The target was the bacterial small ribosomal subunit protein uS19: MARSLKKPPFVGRDVYRKLKSVLDRDSSTTGRNGFDTKSRATTILPEMIGLTIGIHNGMSFVQVFITEEMVGDKLGMYAPTRKFVKHAGDRKS

The starting binder was a nanobody, numbered sequentially along its chain: QVQLQESGGGLVQPGGSLRLSCAASGTLLRTYLSGWYRQAPGKERELVASIFYDGYTLYAESVEGRFTISRDNVKNTLYLQMNSLKPEDTAMYYCRDHRYRSWGQGTQVTVSS

The predicted pose of the binder on its target:
């Protein structure tokens, strides 16, 4: 699967380190099965499936459970930045 | 189910080389074989090397520059090339499937003069 410019998918350095930490965790049930990151441009890797990742949207970390169909998308796709005002009637039906 | 089989261990002199292999059967995607671990007698299990889906690798400090992890996606096989072996590398070596967090039975590596 080649891309036009042969560029690898972007993954933030903090994501690799945090992912390694979660994957290296001994069979402890006391640790969180996931981590937080501000790296919204990170491509979701298959190793992330089953984790709950907190993705920063500019205000807080939105907790997102990673599923198989999400692989290849950017993390930020699942934590939209919140700079709009939504009319109340628009959400009610 | 994923079943893991490590191989390639053995007895080797200091400075020698070995190449470990881990083959998986069943429904294995290349992202399921992600790392090598080792456990020496009287020590805790430790990570030796990891490889991510995109090919990014991480190594334990004690093996960096001497060990190389790689993956053959055609054969669904994970490798660990171990060069410049030292007695402290003596351990049972395990591959791990990250998705099911399964362990193989291991392959013994013994480095002695």
């Amino acid at each position: 699967m080649a891309r036009s410019l042969k560029k690898p998918p972007f993954v933030g350095r903090d994501v690799y380190r945090k992912l390694k930490s979660v994957l290296d965790r001994d069979s402890s049930t006391t640790g969180r099965n996931g981590f937080d990151t501000k790296s919204r441009a990170t491509t979701i890797l298959p190793e992330m499936i089953g984790l709950t990742i907190g993705i920063h949207n500019g205000m807080s970390f939105v907790q997102v459970f990673i599923t198989e169909e999400m692989v290849g998308d950017k993390l930020g796709m699942y934590a939209p930045t919140r700079k709009f005002v939504k009319h109340a009637g628009d959400r009610k039906s | 189910q994923v079943q893991l089989q490590e191989s390639g261990g053995g007895l080797v002199q200091p400075g020698g080389s070995l190449r470990l292999s881990c083959a998986a059967s069943g429904t294995l995607l290349r992202t399921y074989l992600s790392g090598w671990y080792r456990q020496a007698p009287g020590k805790e299990r430790e990570l030796v090397a990891s490889i991510f889906y995109d090919g990014y690798t991480l190594y334990a400090e004690s093996v960096e520059g001497r060990f190389t992890i790689s993956r053959d996606n055609v054969k669904n096989t994970l490798y660990l090339q171990m060069n410049s072996l030292k007695p402290e590398d003596t351990a049972m070596y395990y591959c791990r499937d990250h998705r099911y967090r399964s362990w193989g039975q291991g392959t013994q590596v013994t480095v002695s003069s």

All structures and binding outcomes described here are computational predictions, and none was measured.

## Design 1

The binder's Tyr53 to Ser and Leu58 to Asp in CDR2, with Arg99 to Tyr in CDR3, improved the modelled interface. Ser53 kept the tyrosine's contact with target Pro46 and its backbone hydrogen bond to target Glu47, and added a further hydrogen bond to that glutamate. Leu58 had only grazed the target's Tyr16 and Lys20, whereas Asp58 formed a salt bridge with the lysine. Position 99 had no lasting contact either way. Either new polar interaction could explain the gain, and all three mutations entered the running best.

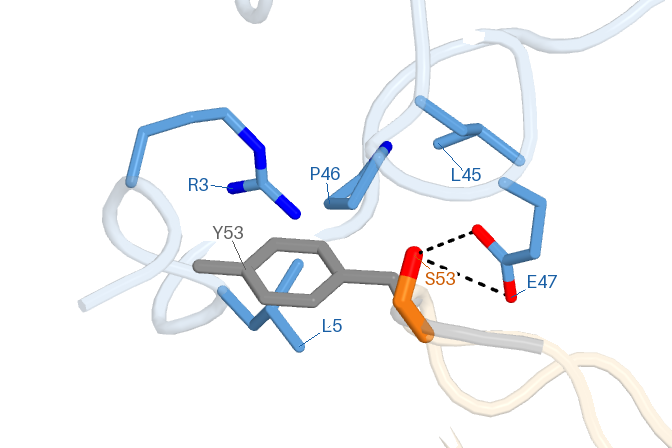
Tyr53 to Ser near target Leu45, Pro46 and Glu47, with the old side chain gray, the new one orange and the target blue. Here and below, any dashes link polar atoms that lie close in one sampled model; a bond that most other predictions lack is treated as absent in the text.

## Design 2

Phe52 to Arg, in CDR2, had a strongly negative predicted effect. The phenylalanine had rested against the target's Tyr16, Leu19 and Glu47, and with arginine the binder could not be placed reliably. Despite the nearby glutamate, a flexible, charged side chain was probably a poor substitute on this largely hydrophobic patch.

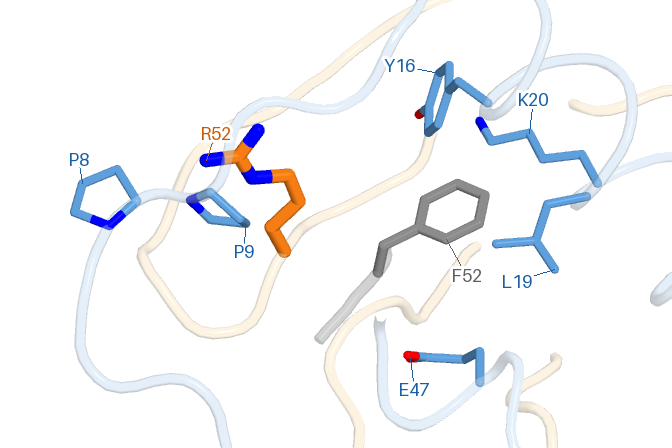
Phe52 to Arg among target Tyr16, Leu19, Lys20 and Glu47.

## Design 3

With Ser50 to Thr and Phe52 to Arg in CDR2, and Arg101 to Thr in CDR3, the modelled interface deteriorated sharply. Ser50 had brushed target Lys20 and Arg101 had hydrogen-bonded to target Asn33, but no dependable pose remained. Arg52 had already produced this result alone, so little could be learned about the threonines.

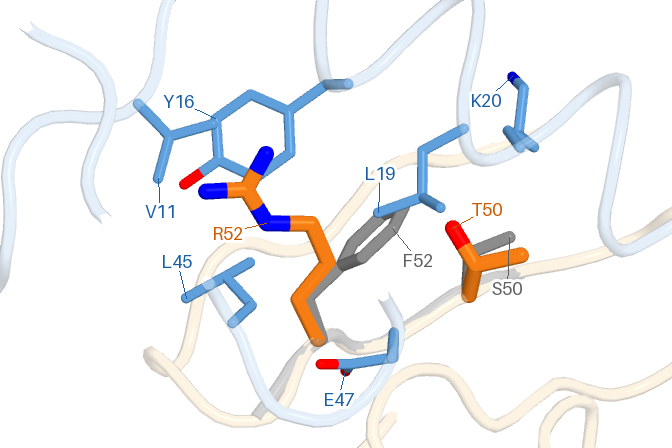
Phe52 to Arg and Ser50 to Thr, overlaid on the earlier pose, near target Tyr16, Leu19 and Lys20.

## Design 4

The predicted effect of Asp54 to Gln, in CDR2, was strongly negative. The aspartate had nestled among the target's Pro9, Tyr16 and Leu45, hydrogen-bonding to the tyrosine. Glutamine can make hydrogen bonds too, yet the binder's position became uncertain, suggesting that the longer side chain did not fit.

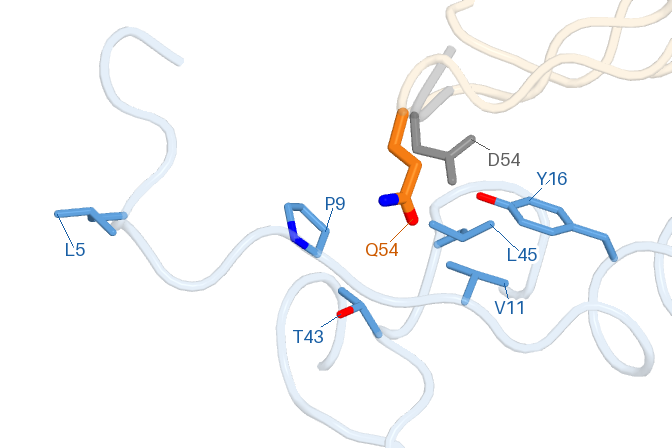
Asp54 to Gln beside target Pro9, Tyr16 and Leu45.

## Design 5

Tyr32 to Gly in CDR1, combined with Phe52 to Tyr and Asp54 to Tyr, made the modelled interface deteriorate severely. Glycine removed the ring that had lain against target Pro46, while the new tyrosines brought a hydroxyl to the hydrophobic patch and bulk to the site beside target Pro9. Any of these might explain why no convincing complex emerged.

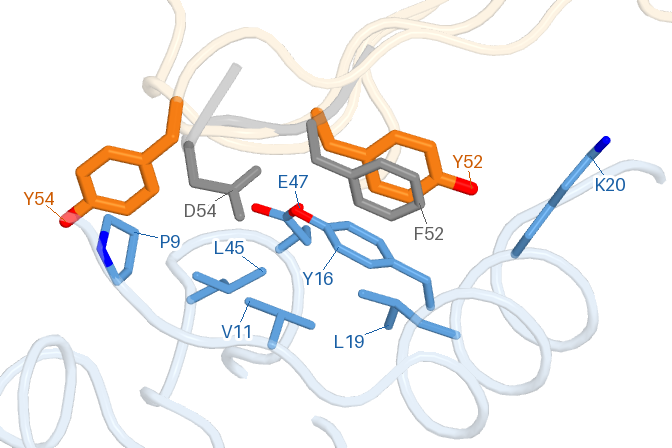
Phe52 to Tyr and Asp54 to Tyr near target Pro9, Tyr16, Leu19 and Leu45.

## Design 6

Three CDR2 mutations, Phe52 to Pro, Asp54 to Asn and Tyr56 to Gly, had a large negative predicted effect. All three original residues had contacted target Tyr16, and the variant found no settled pose. Losing both aromatic rings and altering the loop's flexibility could have been enough, so the milder asparagine could not be judged.

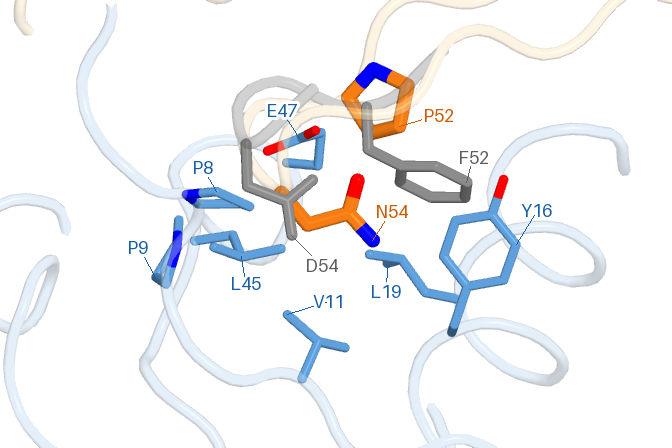
Asp54 to Asn and Phe52 to Pro near target Pro9, Tyr16 and Leu19.

## Design 7

The modelled interface deteriorated greatly with Ile51 to Leu and Asp54 to Phe in CDR2 and Arg96 to Gly in CDR3. Ile51 had been peripheral, just reaching target Glu47, but Arg96 had hydrogen-bonded to the backbone of target Leu23 and Asp24 and formed a salt bridge with target Asp26. Glycine could replace none of that, nor could Phe54 keep the hydrogen bond to target Tyr16. No trustworthy pose resulted.

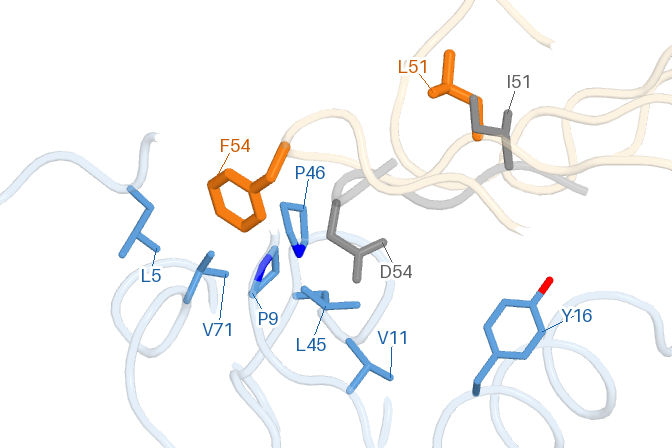
Asp54 to Phe and Ile51 to Leu near target Pro9, Tyr16, Leu45 and Pro46.

## Design 8

Ser53 to Tyr, together with His98 to Leu and Arg101 to Gly in CDR3, was strongly negative in its predicted effect. The mutations removed polar side chains that had bonded to the target: Ser53 to Glu47, His98 to that glutamate's backbone, and Arg101 to Asn33. The binder could no longer be placed with confidence, though the responsible change was unclear.

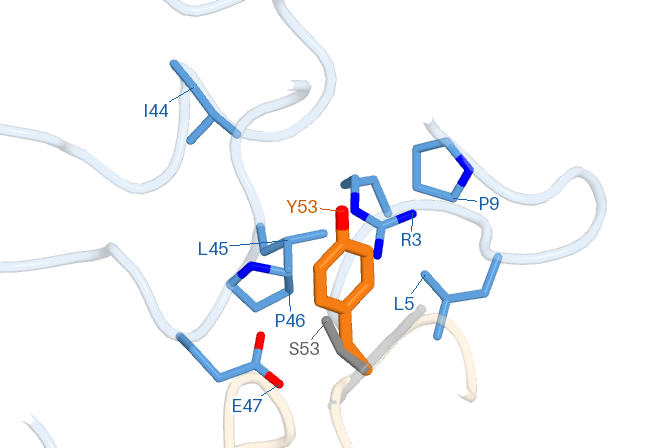
Ser53 to Tyr, overlaid on the earlier pose, beside target Leu45, Pro46 and Glu47.

## Design 9

Arg101 to Gly, on its own, improved the modelled interface. The hydrogen bond to target Asn33 disappeared, and glycine made no regular contact in its place. Elsewhere, binder Leu33 gained contact with target Leu23 and a backbone hydrogen bond to target Glu47. Binder Arg96 traded its bond to the Leu23 backbone for a salt bridge with target Asp24, and binder His98 lost its packing against Leu23 and Glu47. The benefit was therefore probably indirect, through a resettling of the loops. Gly101 was carried forward.

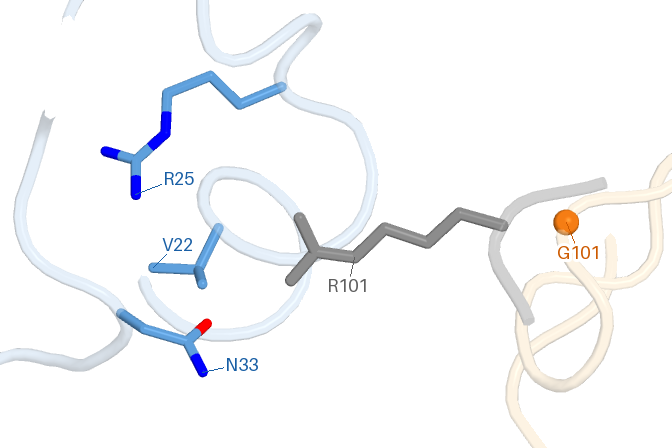
Arg101 to Gly near target Val22, Arg25 and Asn33.

## Design 10

Changing Ser53 to Tyr, Asp54 to Phe and Tyr56 to Met made the modelled interface deteriorate markedly, leaving no credible pose. Ser53 had hydrogen-bonded to target Glu47, Asp54 to target Tyr16 and Tyr56 to target Arg13. Larger rings at 53 and 54 may have crowded the loop while these polar interactions were lost.

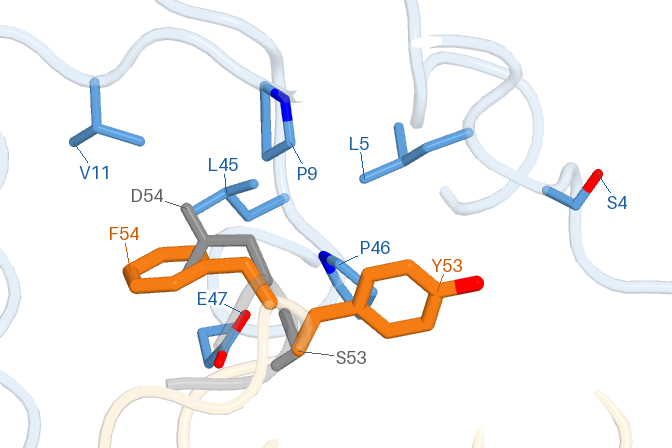
Asp54 to Phe and Ser53 to Tyr near target Pro9, Leu45, Pro46 and Glu47.

## Design 11

Leu33 to Ala in CDR1, Asp54 to Ser in CDR2 and Tyr100 to Arg in CDR3 had a positive predicted effect. Ala33 gave up contact with the target's Lys20 and Leu23 but kept its packing and backbone hydrogen bond with Glu47. Binder Phe52 and Asp58 now lay against Lys20, and His98 against Leu23, perhaps using the vacated space, although Arg96 lost its salt bridge to target Asp24.

Ser54 preserved the hydrogen bond to target Tyr16, suggesting that this site needed a short polar group more than a charge. Position 100 stayed clear of the target. The three mutations joined the running best, with their separate contributions unknown.

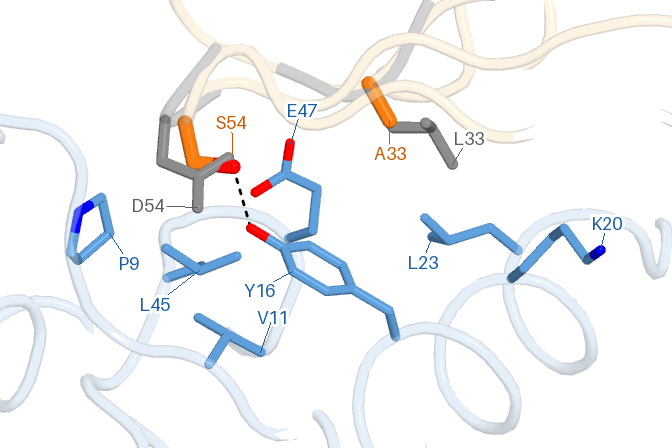
Asp54 to Ser and Leu33 to Ala near target Tyr16, Lys20, Leu23 and Glu47.

## Design 12

For Tyr32 to Phe, Phe52 to Leu, Ser53 to Asn and Arg96 to Thr, the predicted effect was heavily negative. Tyr32 lost the hydroxyl that had presumably bonded to the backbone of target Glu47, and Ser53's grip on that residue was put at risk. The ring against target Tyr16, Leu19 and Lys20 went too, as did the arginine reaching the backbone of target Leu23. With no reliable pose, these costs could not be separated.

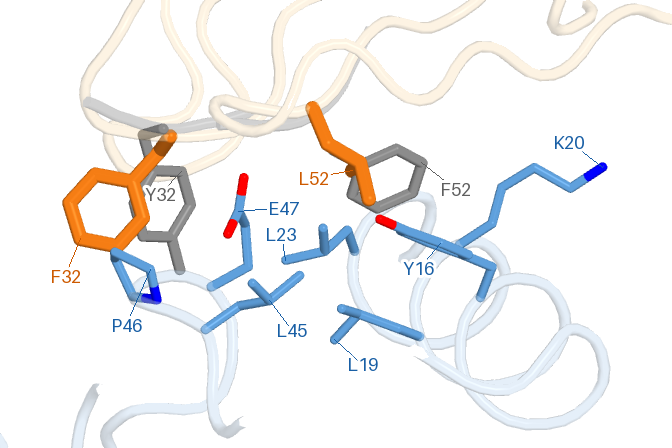
Tyr32 to Phe and Phe52 to Leu, overlaid on the earlier pose, near target Tyr16, Leu19, Leu23 and Glu47.

## Design 13

The modelled interface improved with Leu29 to Val, Thr31 to Ser and Ser34 to Met in CDR1, plus His98 to Leu in CDR3. Positions 29 and 34 made no persistent contact, and 31 still only skimmed target Pro46. Leu98 lost the histidine's hydrogen bond to the backbone of target Leu23 but stayed against that leucine, a natural hydrophobic partner, and gained a backbone hydrogen bond to target Arg32.

Binder Tyr99 now engaged as well, touching target Glu47 and forming hydrogen bonds through its own backbone to target Arg32 and to the backbone of target Ile49. A better-seated CDR3 was the likely explanation, although the CDR1 changes may have helped. All four mutations were kept.

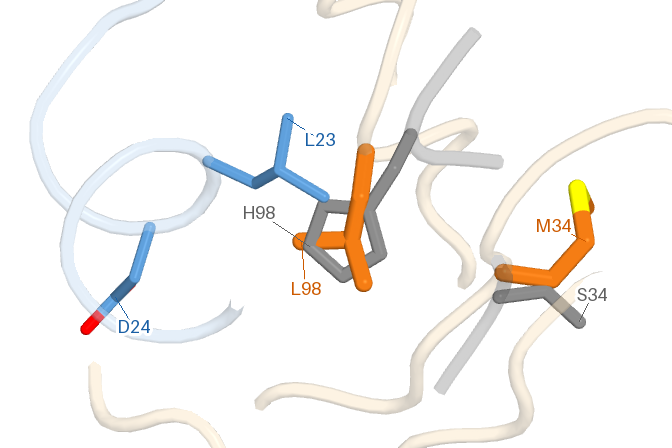
His98 to Leu and Ser34 to Met, with target Leu23 and Asp24.

## Design 14

Phe52 to Gln had a strongly negative predicted effect. The ring had covered the target's Tyr16, Leu19 and Lys20, and the variant had no well-defined pose. Since neutral glutamine fared as poorly as arginine, the loss of a broad nonpolar surface seemed a better explanation than charge.

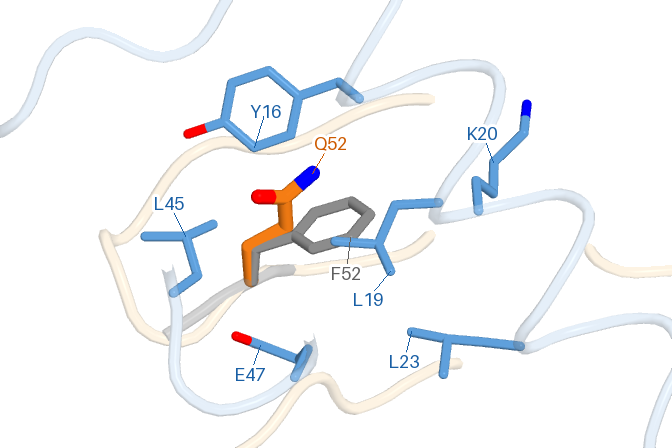
Phe52 to Gln, overlaid on the earlier pose, among target Tyr16, Leu19 and Lys20.

## Design 15

With Ser54 to Phe, Arg96 to Lys and Gly101 to His, the modelled interface deteriorated drastically and the pose became uncertain. Ser54 had touched target Pro9 and bonded to target Tyr16, so crowding by a ring was again plausible. Arg96 had bonded to the backbone of target Leu23, and lysine might not reproduce that geometry while still bringing positive charge near target Arg32. Gly101 had had no contact to lose.

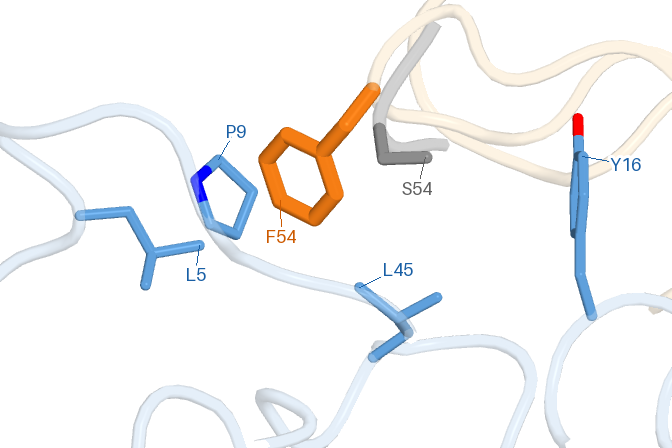
Ser54 to Phe beside target Pro9, Tyr16 and Leu45.

## Design 16

Ser53 to Thr, Tyr56 to Phe and Tyr99 to Phe had a negative predicted effect. Thr53 retained the hydrogen bonds to target Glu47, and Phe56 stayed against target Tyr16. The visible losses were in CDR3: Phe99 gave up the tyrosine's interactions with the target's Arg32 and Glu47 and merely brushed Ile49, while binder Leu98 also lost its bond to Arg32. That loosening probably mattered, though it could not be assigned to one mutation.

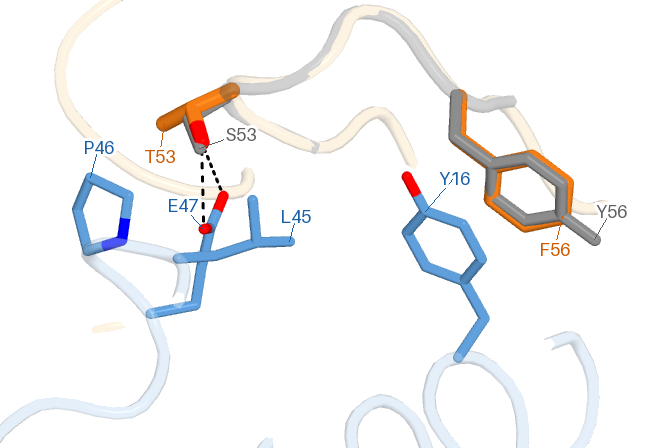
Ser53 to Thr and Tyr56 to Phe near target Tyr16, Pro46 and Glu47.

## Design 17

Tyr32 to Gln, Arg96 to Asn and Tyr99 to Leu caused the modelled interface to deteriorate steeply. The binder shifted on the target. Gln32 kept only a trace of the tyrosine's contact with target Pro46 and Glu47, the shorter Asn96 no longer reached the target, and Leu99 lay against target Leu23 instead of Glu47 and Ile49. Both CDR3 backbone bonds to target Arg32 vanished. New contacts, binder Leu98 with target Lys20 and a salt bridge from binder Arg100 to target Asp24, evidently did not compensate.

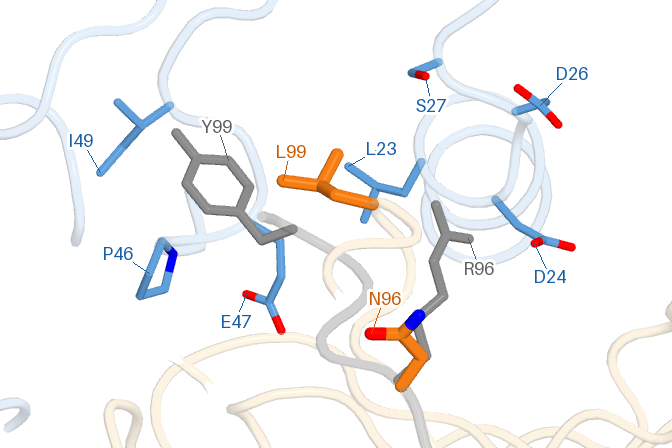
Tyr99 to Leu and Arg96 to Asn near target Leu23, Asp24, Glu47 and Ile49.

## Design 18

A large negative predicted effect followed Tyr32 to Ser, Phe52 to Tyr and Tyr56 to Leu. The rings lying against target Pro46 and Glu47 (position 32) and target Tyr16 (position 56) were removed, and no dependable complex remained. Tyrosine at 52 again came with other changes, so its own effect stayed unresolved.

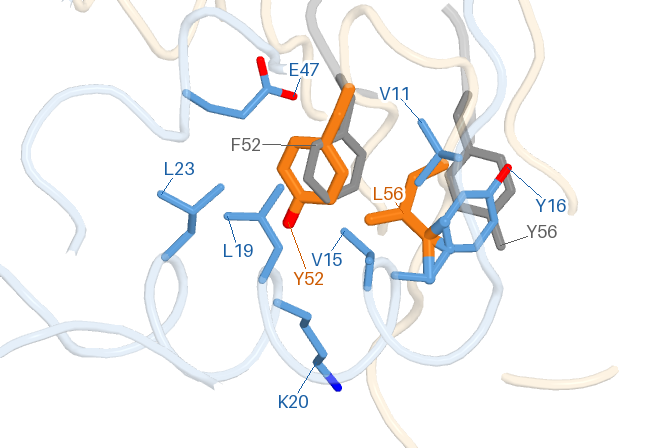
Phe52 to Tyr and Tyr56 to Leu near target Tyr16, Leu19 and Lys20.

## Design 19

Tyr32 to His, Ser50 to Ile and Tyr99 to Phe left the modelled interface about as good as before. His32 kept contact with target Glu47 but not Pro46. Ile50 pressed against target Lys20, which serine had only grazed, while binder Asp58 lost its packing there. Phe99 could not bond to the backbone of target Ile49, but it lay against Ile49 and Glu47 and kept its backbone bond to target Arg32. The missing hydroxyl alone was thus unlikely to explain design 16. The running best was unchanged.

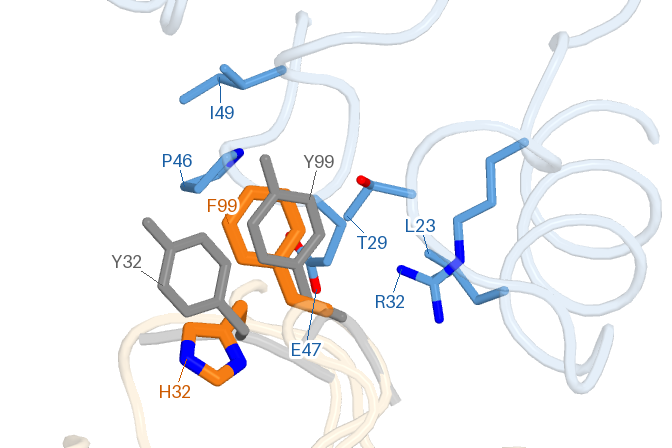
Tyr99 to Phe and Tyr32 to His near target Arg32, Pro46, Glu47 and Ile49.

## What the predictions favored

Design 13 was the best overall, combining its mutations with those of designs 1, 9 and 11. Its modelled interface was confidently placed and greatly improved over the start.

Its sequence was: QVQLQESGGGLVQPGGSLRLSCAASGTLVRSYAMGWYRQAPGKERELVASIFSSGYTDYAESVEGRFTISRDNVKNTLYLQMNSLKPEDTAMYYCRDLYRGSWGQGTQVTVSS

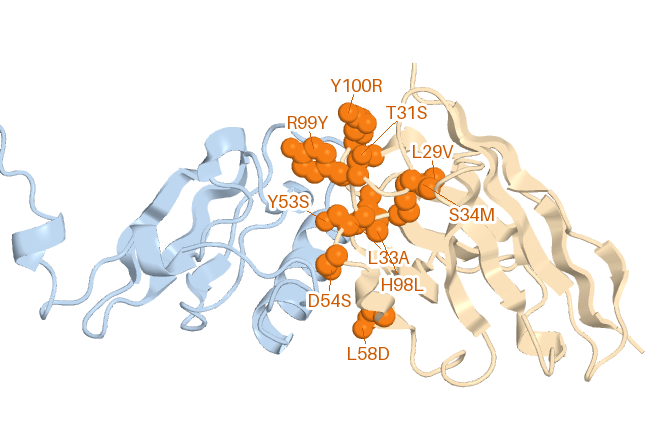
The final complex, with the target pale blue, the binder pale orange and side chains that differ from the start as orange spheres.

The predictions favored a hydrophobic ring against the target helix bearing Tyr16, Leu19 and Lys20, supplied by binder Phe52 and supported by an aromatic residue at 56. Beside it, they favored a short hydrogen-bonding side chain at 54 for target Tyr16 and an aspartate at 58 for target Lys20. The framework's Tyr37 and Leu47, never varied, covered target Asp24.

Around the target's Pro46 and Glu47, the best design used a small hydroxyl at binder position 53, a ring at 32 and a compact residue at 33, with backbone hydrogen bonds from 33 and 53. In CDR3, the preferred arrangement had Arg96 reaching the backbone of target Leu23, Leu98 against its side chain and an aromatic residue at 99 near target Ile49, with the backbone of 98 and 99 bonded to target Arg32. Glycine was favored over arginine at 101.

The clearest things to avoid were arginine or glutamine at 52 and a longer side chain such as glutamine at 54, each tested alone. Rings at 54, returning to tyrosine at 53 and replacing Arg96 also accompanied large predicted losses, but only in combination with other mutations.